# Stepwise mutation of an antibody Fv against a Lysinibacillus phage-like protein

The starting design was an antibody Fv modelled against helices and loops of a phage-like protein from Lysinibacillus. All structures and binding outcomes described here were computed, not measured.

Target (possibly a single domain): MPQYKKDDHIINATEKAYEVLYASRGYVPTTEESEYIELYGLSYEELDALQNEMLKKFLDQEEIEYKSRATKKELIALILGDEGVMDGTNGTENTHSNESK

Starting design: VH: EVKLQQSGAELVKPGASVKLSCTASGFSSNVLLSHWVKQRPGQGLEWIGRIIIYYGKTKYDPKFQGKATITVDMYSNIAYLRLTSLTSEDTAVYYCGREDNRNNTLLWGAGTTVTVSS VL: DIELTQSPSSVPVTLGESVSISCRSSTSLEDLNSKTRLYWFLQRPGQSPQLLIYYATNRSSGVSDRFSGSGSGTDFTLRISRVEAGDFGVYYCLQRSHKPHTFGSGTKLEIK

A model of the two together, with the target as the first chain:
């Protein structure tokens, strides 16, 4: 959905909604990155309730790689650390990619 | 339980650099955030930045861009804060914080005093 | 930057009294995921900060139920019931909903 900006405020709106509601209020189209996303501190259940696009946007913001076809479970594991991946042993992935030393 | 041990006090001259360390022990292999915070004498707390220890990814307050560099040695479980081009404004206590993003715990070290004097 | 204004800057309190302290944000602290990332810390004299409250209202593990956080949006309150000797020090709020993360100006709780 396209983004529009006024001062520091960014909204998402359809082009029609922008033309009707926001253009006269001083919003303009923007490709500027949206506000900072923070997903650390959310539980598994809270992360699972988010759209995959939000999880990916956070991972992109943090420059953390993920598979293009990653499932939601896989995306959440990158944020929280799967127990098998994050316990300092080889989980479901190569140890050098997911272990803390 | 997690314990945080920070390196000892530093007395340094203006223009020098210093590297502070924060050693963590007693934690599991969770994905953890390590934070750094500054407190000038008689002043409040200022967030400097943080590193995601497992990934080495950093974020900084823009005021500290170019001043501070946060790194980590994942093997030894040590987070570092490097401060460059020191001035009297850098005289402060620097606290490291360690956060487990799955259970919302945040622990702080005892702080490292840096004194910049000519 | 997001400004957090704490009030009062200092408050003298008698042991056993209850007190409330305020943290006001220049913008809403509800993030894009409807999470309010507002934290309260106590820094006792000569000590590092101790986390009391996370996400505006949740007590950190091991923190007495004499501490409670409330508020949303831009206005937040920390209430300390039945103040004890260990409660004196400087209280800071911290927001992590927006970059850069910012601390409030501090409220000193001192013995009356």
């Amino acid at each position: 959905m396209p983004q529009y900006k006024k001062d520091d405020h960014i909204i998402n709106a359809t082009e029609k909604a922008y033309e009707v509601l926001y253009a006269s209020r001083g919003y303009v189209p923007t490709t500027e990155e949206s506000e900072y996303i923070e997903l650390y501190g959310l539980s598994y259940e809270e992360l699972d309730a988010l759209q995959n696009e939000m999880l990916k946007k956070f991972l992109d913001q943090e420059e953390i790689e993920y598979k293009s076809r990653a499932t939601k479970k896989e995306l959440i594991a990158l944020i929280l650390g799967d127990e098998g991946v994050m316990d300092g042993t080889n989980g479901t992935e190569n140890t050098h990619s997911n272990e803390s030393k | 339980e997690v314990k945080l041990q920070q390196s000892g006090a530093e007395l340094v001259k203006p223009g020098a650099s210093v590297k502070l360390s924060c050693t963590a022990s007693g934690f599991s292999s969770n994905v953890l955030l390590s934070h750094w915070v500054k407190q000038r004498p008689g002043q409040g707390l200022e967030w400097i930045g943080r590193i995601i220890i497992y990934y080495g990814k950093t974020k900084y307050d823009p005021k500290f861009q170019g001043k501070a560099t946060i790194t980590v040695d994942m093997y030894s479980n040590i987070a570092y804060l490097r401060l460059t081009s020191l001035t009297s404004e850098d005289t402060a206590v620097y606290y490291c914080g360690r956060e487990d993003n799955r259970n919302n715990t945040l622990l702080w070290g005892a702080g490292t005093t840096v004194t910049v004097s000519s | 930057d997001i400004e957090l204004t704490q009030s009062p800057s200092s408050v003298p309190v008698t042991l056993g009294e209850s007190v409330s302290i305020s943290c006001r944000s220049s913008t809403s602290l509800e993030d894009l995921n409807s999470k309010t990332r507002l934290y309260w810390f106590l820094q006792r004299p000569g000590q590092s900060p101790q986390l009391l409250i996370y996400y505006a209202t949740n007590r950190s593990s091991g923190v007495s139920d004499r501490f409670s956080g409330s508020g949303s949006g831009t206005d937040f309150t920390l209430r300390i019931s039945r103040v004890e000797a260990g409660d004196f020090g400087v209280y800071y709020c911290l927001q992590r909903s927006h970059k850069p993360h910012t601390f409030g100006s501090g409220t000193k709780l001192e013995i009356k």

Binder residues carry the prefix H: (heavy) or L: (light), target residues have none, and numbering is sequential along each chain.

H:Leu33, H:Ile52 and H:Asn101 gathered around target Tyr40, while CDR-H2 ran along Gln61 to Ile64. CDR-L1 met Glu38, Leu42 and Leu50, and L:Lys35 formed a salt bridge with Glu46. Each step mutated the best design so far, called the parent.

## 1. H:L33E, H:R102W and L:R96K

H:Leu33 lay against Tyr40, H:Arg102 grazed Leu80, and L:Arg96 grazed Tyr36 and Glu38. Predicted affinity decreased sharply, and the variant could not be placed reliably. A carboxylate beside the Tyr40 ring was a plausible cause, though no mutation was isolated.

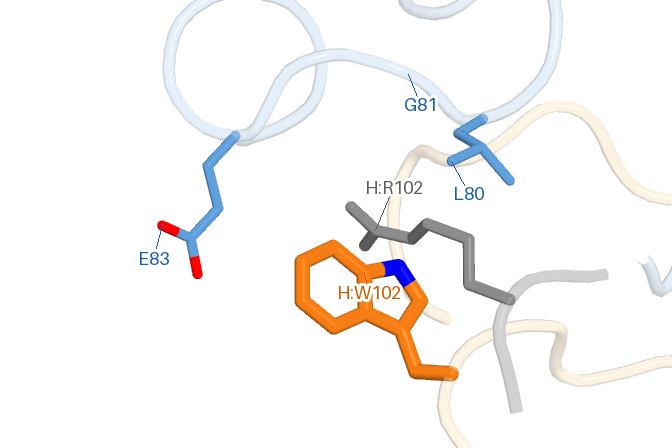
H:R102W laid onto the parent's pose, with the old side chain gray, the new one orange and target Leu80, Gly81 and Glu83 blue. The close-ups each come from a single predicted structure, whose polar contacts are dashed; the text goes by what most predictions agree on, which may be fewer bonds.

## 2. H:V31S and H:L33E

H:Leu33, on Tyr40, was mutated together with H:Val31, which had no stable contact. The variant scored far below the parent and lacked a dependable pose. Sharing H:L33E with step 1, it strengthened the suspicion that charge was unwelcome at this hydrophobic contact.

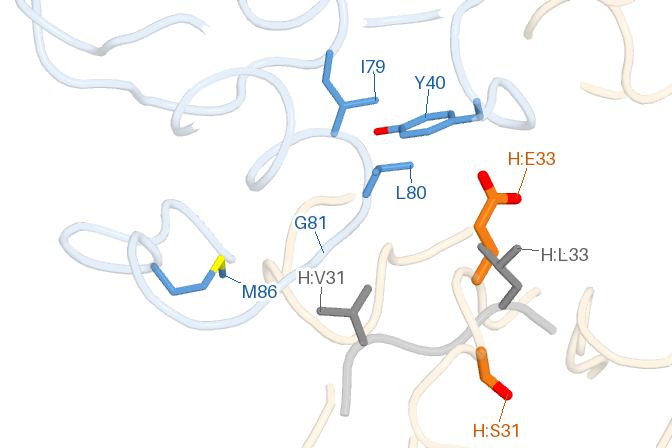
H:L33E and H:V31S with target Tyr40, Ile79, Leu80, Gly81 and Met86.

## 3. H:Y54R, H:K59Y and H:N101R

H:Tyr54 touched Met86, H:Lys59 hydrogen-bonded to the Gln61 backbone, and H:Asn101 touched Tyr40. Predicted affinity decreased. The pose was uncertain, leaving the cause unresolved, but adding arginines against this acidic target was not enough to improve the design.

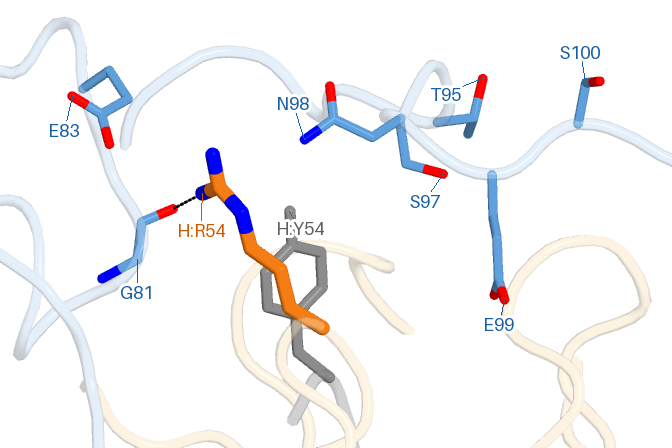
H:Y54R with target residues including Gly81, Glu83 and Glu99.

## 4. H:Y55I

H:Tyr55 rested on Ile64 and hydrogen-bonded to the Leu78 backbone. This mutation alone caused a large decrease in predicted affinity, and no clear pose emerged. Isoleucine is hydrophobic but shorter and has no hydroxyl, so it probably could not bridge the two sites.

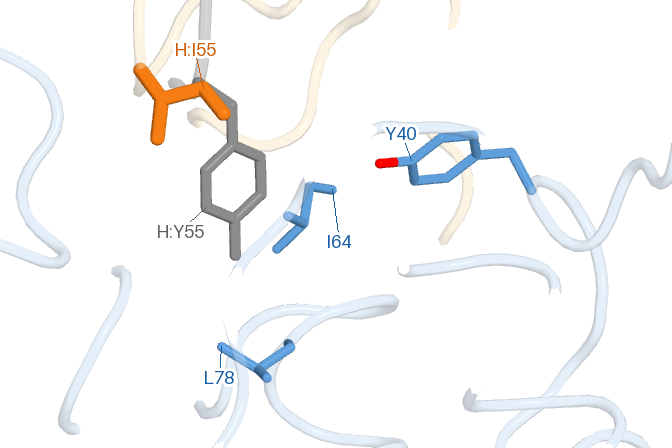
H:Y55I laid onto the parent's pose, with target Tyr40, Ile64 and Leu78.

## 5. H:R50P

H:Arg50 formed a salt bridge with Glu62. The proline variant scored far below the parent, with no trustworthy placement. Proline removed the charge and may also have distorted the strand leading into CDR-H2.

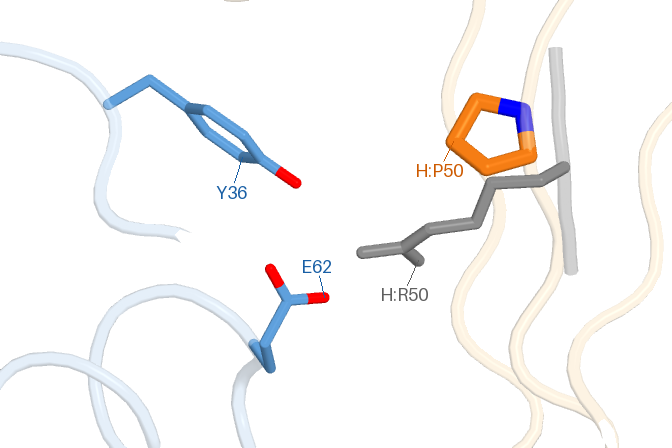
H:R50P laid onto the parent's pose, with target Tyr36 and Glu62.

## 6. H:R102Q

H:Arg102, in CDR-H3, only brushed Leu80. Predicted affinity increased, and the variant became the parent. The glutamine made no lasting contact, but H:Val31 now packed against Tyr40, Leu80 and Gly81. Removing a long, charged side chain near hydrophobic Leu80 may have let CDR-H1 settle closer.

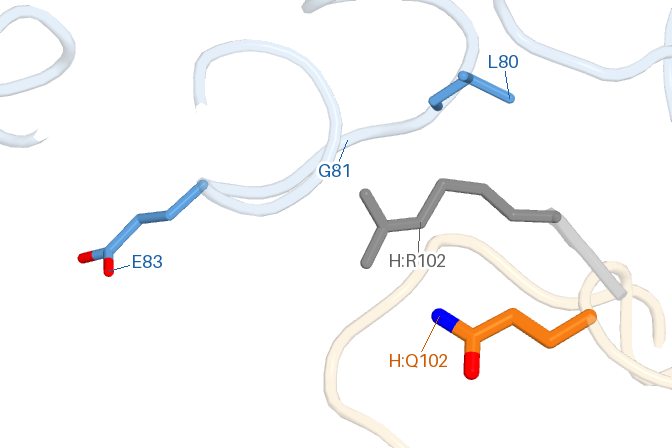
H:R102Q with target Leu80, Gly81 and Glu83.

## 7. H:N30T, H:K57I and L:D31Q

H:Asn30 touched Asp82, and L:Asp31 grazed Glu38. H:Lys57 lay along Glu62 and Glu63, hydrogen-bonding to the latter's backbone. The combination scored far below the parent and gave no reliable pose. Losing a lysine from this acidic stretch was a possible cause, although the mutations could not be separated.

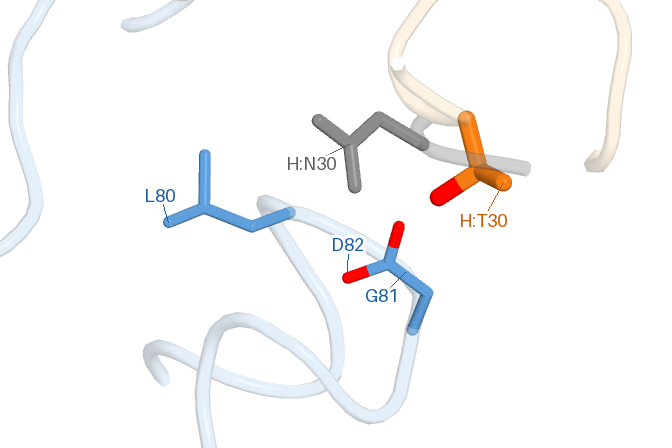
H:N30T laid onto the parent's pose, with target Leu80, Gly81 and Asp82.

## 8. H:I52Y

H:Ile52 packed against Tyr40 and Glu62. With tyrosine there, predicted affinity decreased. The new residue touched Tyr40 and Ile64 and hydrogen-bonded to the Ile79 backbone, but the pose shifted, separating H:Val31 from Tyr40 and Gly81, and H:Lys57 from Glu62. The ring was probably too bulky for this site.

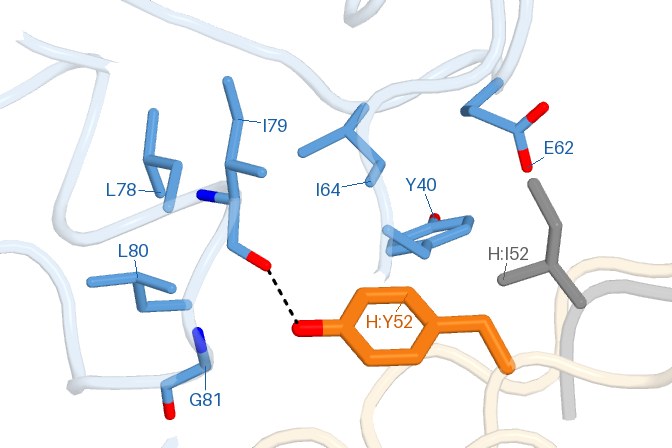
H:I52Y with target residues including Tyr40, Glu62, Ile64 and Ile79.

## 9. H:V31F and L:H101F

H:Val31 contacted Tyr40, Leu80 and Gly81, with a backbone hydrogen bond to Leu80, while L:His101 lay against Tyr36. The pair scored above the parent, and both were carried forward. In a shifted pose, L:Phe101 remained on Tyr36, whereas H:Phe31 had no stable partner. A less polar ring may have suited Tyr36, but the contacts did not clearly explain the gain.

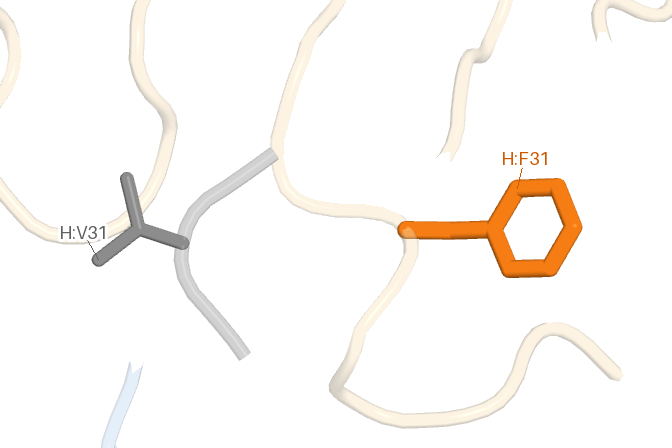
H:V31F with the old binder laid onto the new pose and no target residue near enough to draw.

## 10. H:L33F, L:L32M and L:Y55Q

H:Leu33 sat on Tyr40, L:Leu32 skimmed Ile37, and L:Tyr55 skimmed Tyr40 and Gly41. Predicted affinity decreased greatly. H:Phe33 still met Tyr40, L:Met32 grazed Tyr36, and L:Gln55 made no steady contact. The binder moved, losing the H:Ile52 contact with Glu62 and the H:Lys59 bond to Gln61, perhaps because of added bulk beside Tyr40.

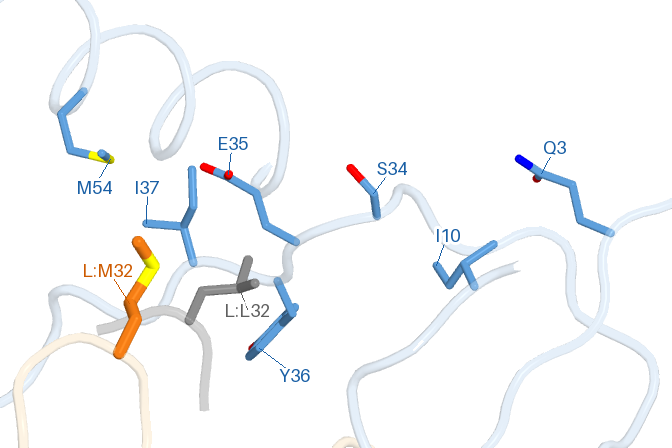
L:L32M with target residues including Glu35, Tyr36, Ile37 and Met54.

## 11. L:D31Q, L:N33A and L:R37F

In CDR-L1, L:Asp31 grazed Glu38 and L:Asn33 touched Leu42. L:Arg37 lay against Glu38 and hydrogen-bonded to the Glu38 and Tyr40 backbones. Predicted affinity increased, making this variant the parent.

The pose shifted, with L:Gln31 hydrogen-bonding to the Tyr36 backbone, L:Ala33 fitting against Leu42 and Glu46, and L:Phe37 covering Glu38 and Tyr40. L:Leu32 reached Leu50, and L:Arg96 gained a hydrogen bond to the Tyr40 backbone. Closer nonpolar packing and removal of a negative charge near Glu38 may both have contributed.

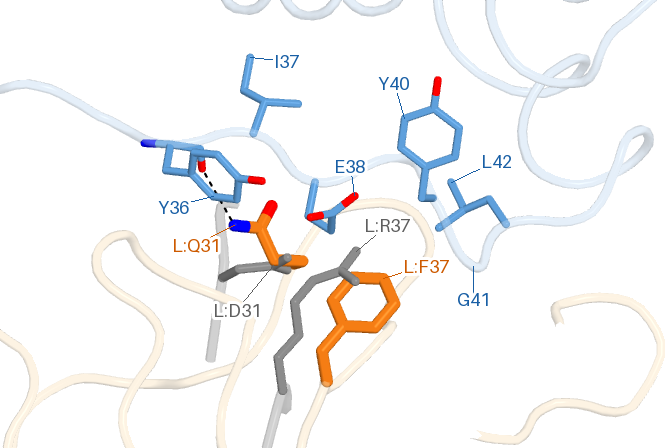
L:R37F and L:D31Q with target residues including Tyr36, Glu38, Tyr40 and Leu42.

## 12. H:S29K

H:Ser29 made only marginal contact with Leu80. The lysine variant scored below the parent. The new side chain found no consistent partner, and the contacts did not explain the decrease.

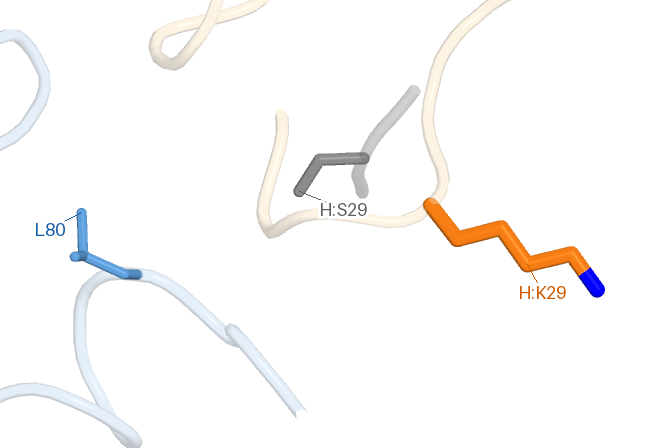
H:S29K with target Leu80.

## 13. L:Y55A and L:R96M

L:Tyr55 brushed Gly41, while L:Arg96 formed a salt bridge with Glu38 and hydrogen-bonded to the Tyr40 backbone. Predicted affinity decreased. L:Ala55 had no stable contact, and L:Met96 scarcely reached Glu38. In the shifted pose, H:Phe31 lost the packing it had by then made with Leu78, Ile79 and Leu80. New heavy-chain contacts with Glu62, Leu80 and Glu83 apparently did not offset this and the loss of the arginine's polar interactions.

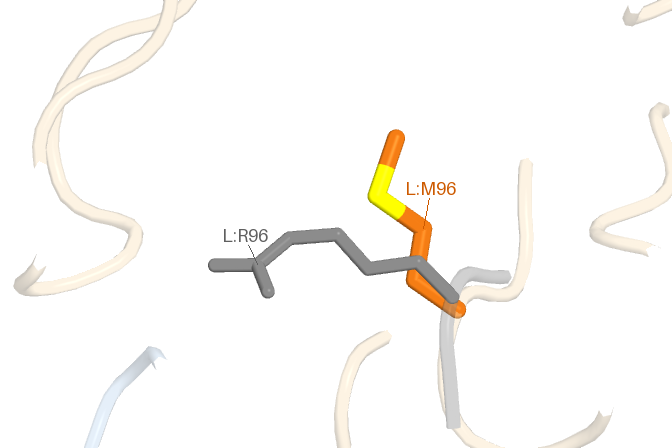
L:R96M with the old binder laid onto the new pose and no target residue near enough to draw.

## 14. H:L33F

H:Leu33, packed against Tyr40, was now mutated alone. The variant scored far below the parent. Phenylalanine kept the Tyr40 contact, and L:Gln31 gained contacts with Glu38, but H:Arg50 lost a hydrogen bond to Tyr36, H:Ile52 left Glu62, and H:Phe31 left Leu78 while gaining Tyr40. The larger ring probably crowded its neighbours, which could also account for step 10.

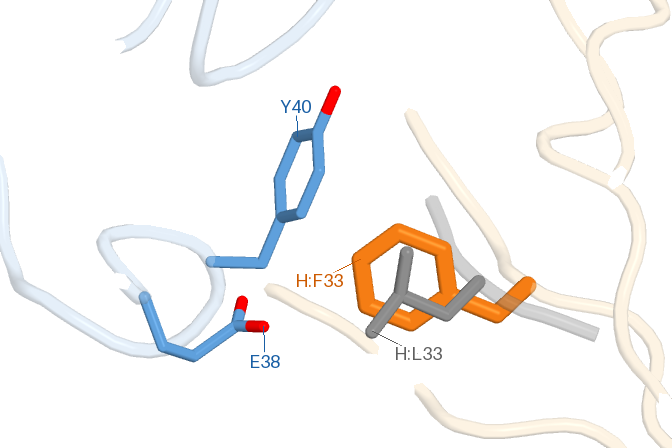
H:L33F with target Glu38 and Tyr40.

## 15. H:L33F, H:K57I and H:N101Y

H:Leu33 contacted Tyr40, H:Lys57 held the Glu63 backbone, and H:Asn101 lightly touched Tyr40 and Gly41. Predicted affinity decreased. H:Phe33 stayed on Tyr40, H:Ile57 met Ile64, and H:Tyr101 packed against Tyr40 and Gly41 while hydrogen-bonding to the Ile79 backbone. The contact losses of step 14 recurred, though the added mutations seemed to soften the penalty.

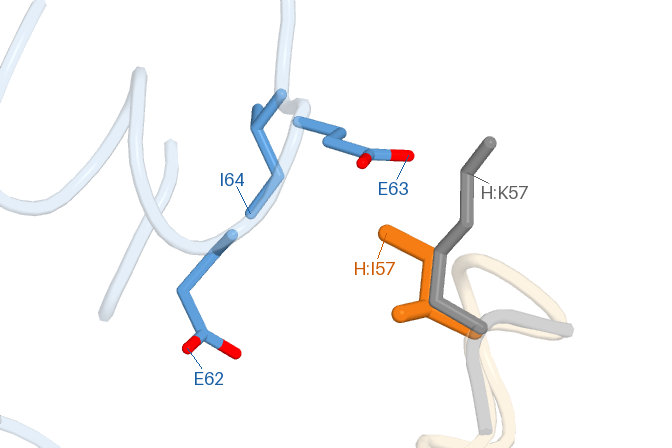
H:K57I with the old binder laid onto the new pose, beside target Glu62, Glu63 and Ile64.

## 16. L:S34G

L:Ser34 had no persistent contact with the target. Predicted affinity was essentially unchanged, and the parent was retained. Glycine made no steady contact either, suggesting that this side chain mattered little.

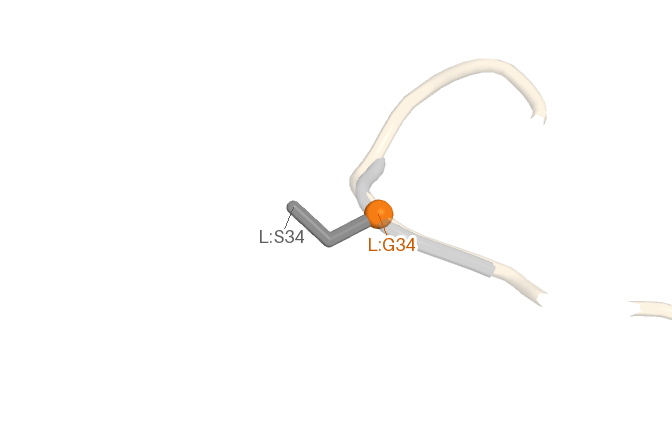
L:S34G, with no target residue near enough to draw.

## 17. H:N101Y

H:Asn101 grazed Tyr40 and Gly41. The variant scored about level with the parent and was not kept. Tyrosine repeated its step 15 contacts, and H:Gln102 engaged Leu80, but the pose shifted, taking H:Phe31 off Leu78 and H:Ile52 off Glu62. Gains and losses appeared to cancel.

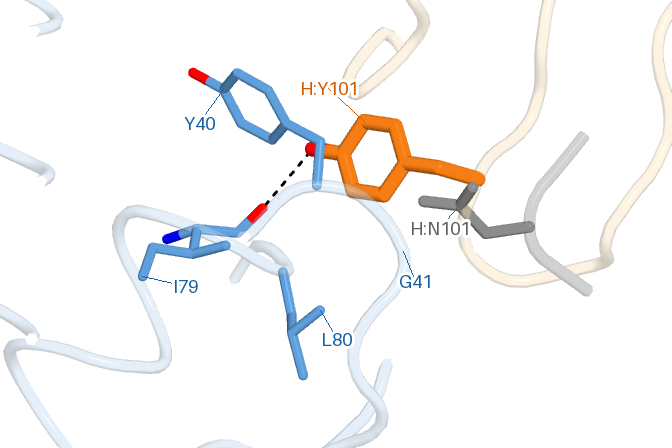
H:N101Y with target Tyr40, Gly41, Ile79 and Leu80.

## Final design and target preferences

The best design came from step 11 and scored far above the start. It carried H:V31F, H:R102Q, L:D31Q, L:N33A, L:R37F and L:H101F, and its interface was predicted with confidence.

Final design: VH: EVKLQQSGAELVKPGASVKLSCTASGFSSNFLLSHWVKQRPGQGLEWIGRIIIYYGKTKYDPKFQGKATITVDMYSNIAYLRLTSLTSEDTAVYYCGREDNQNNTLLWGAGTTVTVSS VL: DIELTQSPSSVPVTLGESVSISCRSSTSLEQLASKTFLYWFLQRPGQSPQLLIYYATNRSSGVSDRFSGSGSGTDFTLRISRVEAGDFGVYYCLQRSHKPFTFGSGTKLEIK

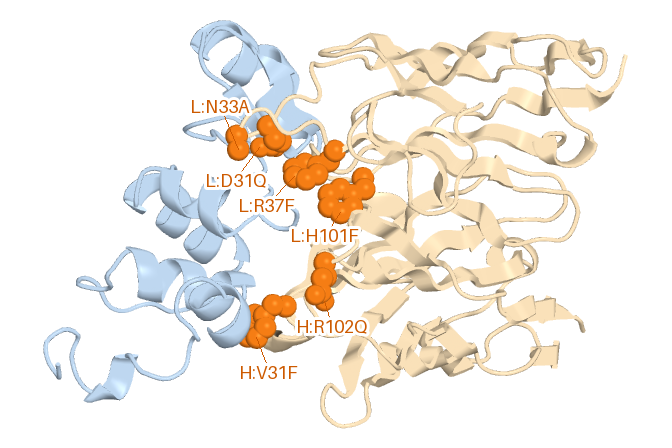
The final complex, with the target pale blue, the binder pale orange and side chains differing from the start as orange spheres.

The predictions favored close nonpolar packing around Tyr40, with medium-sized aliphatic residues at H:Leu33 and H:Ile52. Aromatic rings served at L:Phe37 on Glu38 and Tyr40, L:Phe101 on Tyr36, and H:Phe31 on Leu78 to Gly81, while small L:Ala33 fitted against Leu42, although none of these was tested alone. H:Tyr55 appeared to need its reach and hydroxyl to span Ile64 and Leu78.

They also favored positive charge where it had a defined partner: H:Arg50 with Glu62, L:Arg96 with Glu38 and L:Lys35 with Glu46, alongside H:Lys57 and H:Lys59 on the Glu63 and Gln61 backbones. Near Leu80, neutral H:Gln102 and H:Ser29 were preferred to arginine and lysine, respectively.

The predictions disfavored aromatic bulk in place of H:Leu33 or H:Ile52, the loss of H:Arg50 or H:Tyr55, and probably an acidic replacement for H:Leu33. New contacts at a mutated position often brought no predicted benefit when neighbouring contacts were displaced.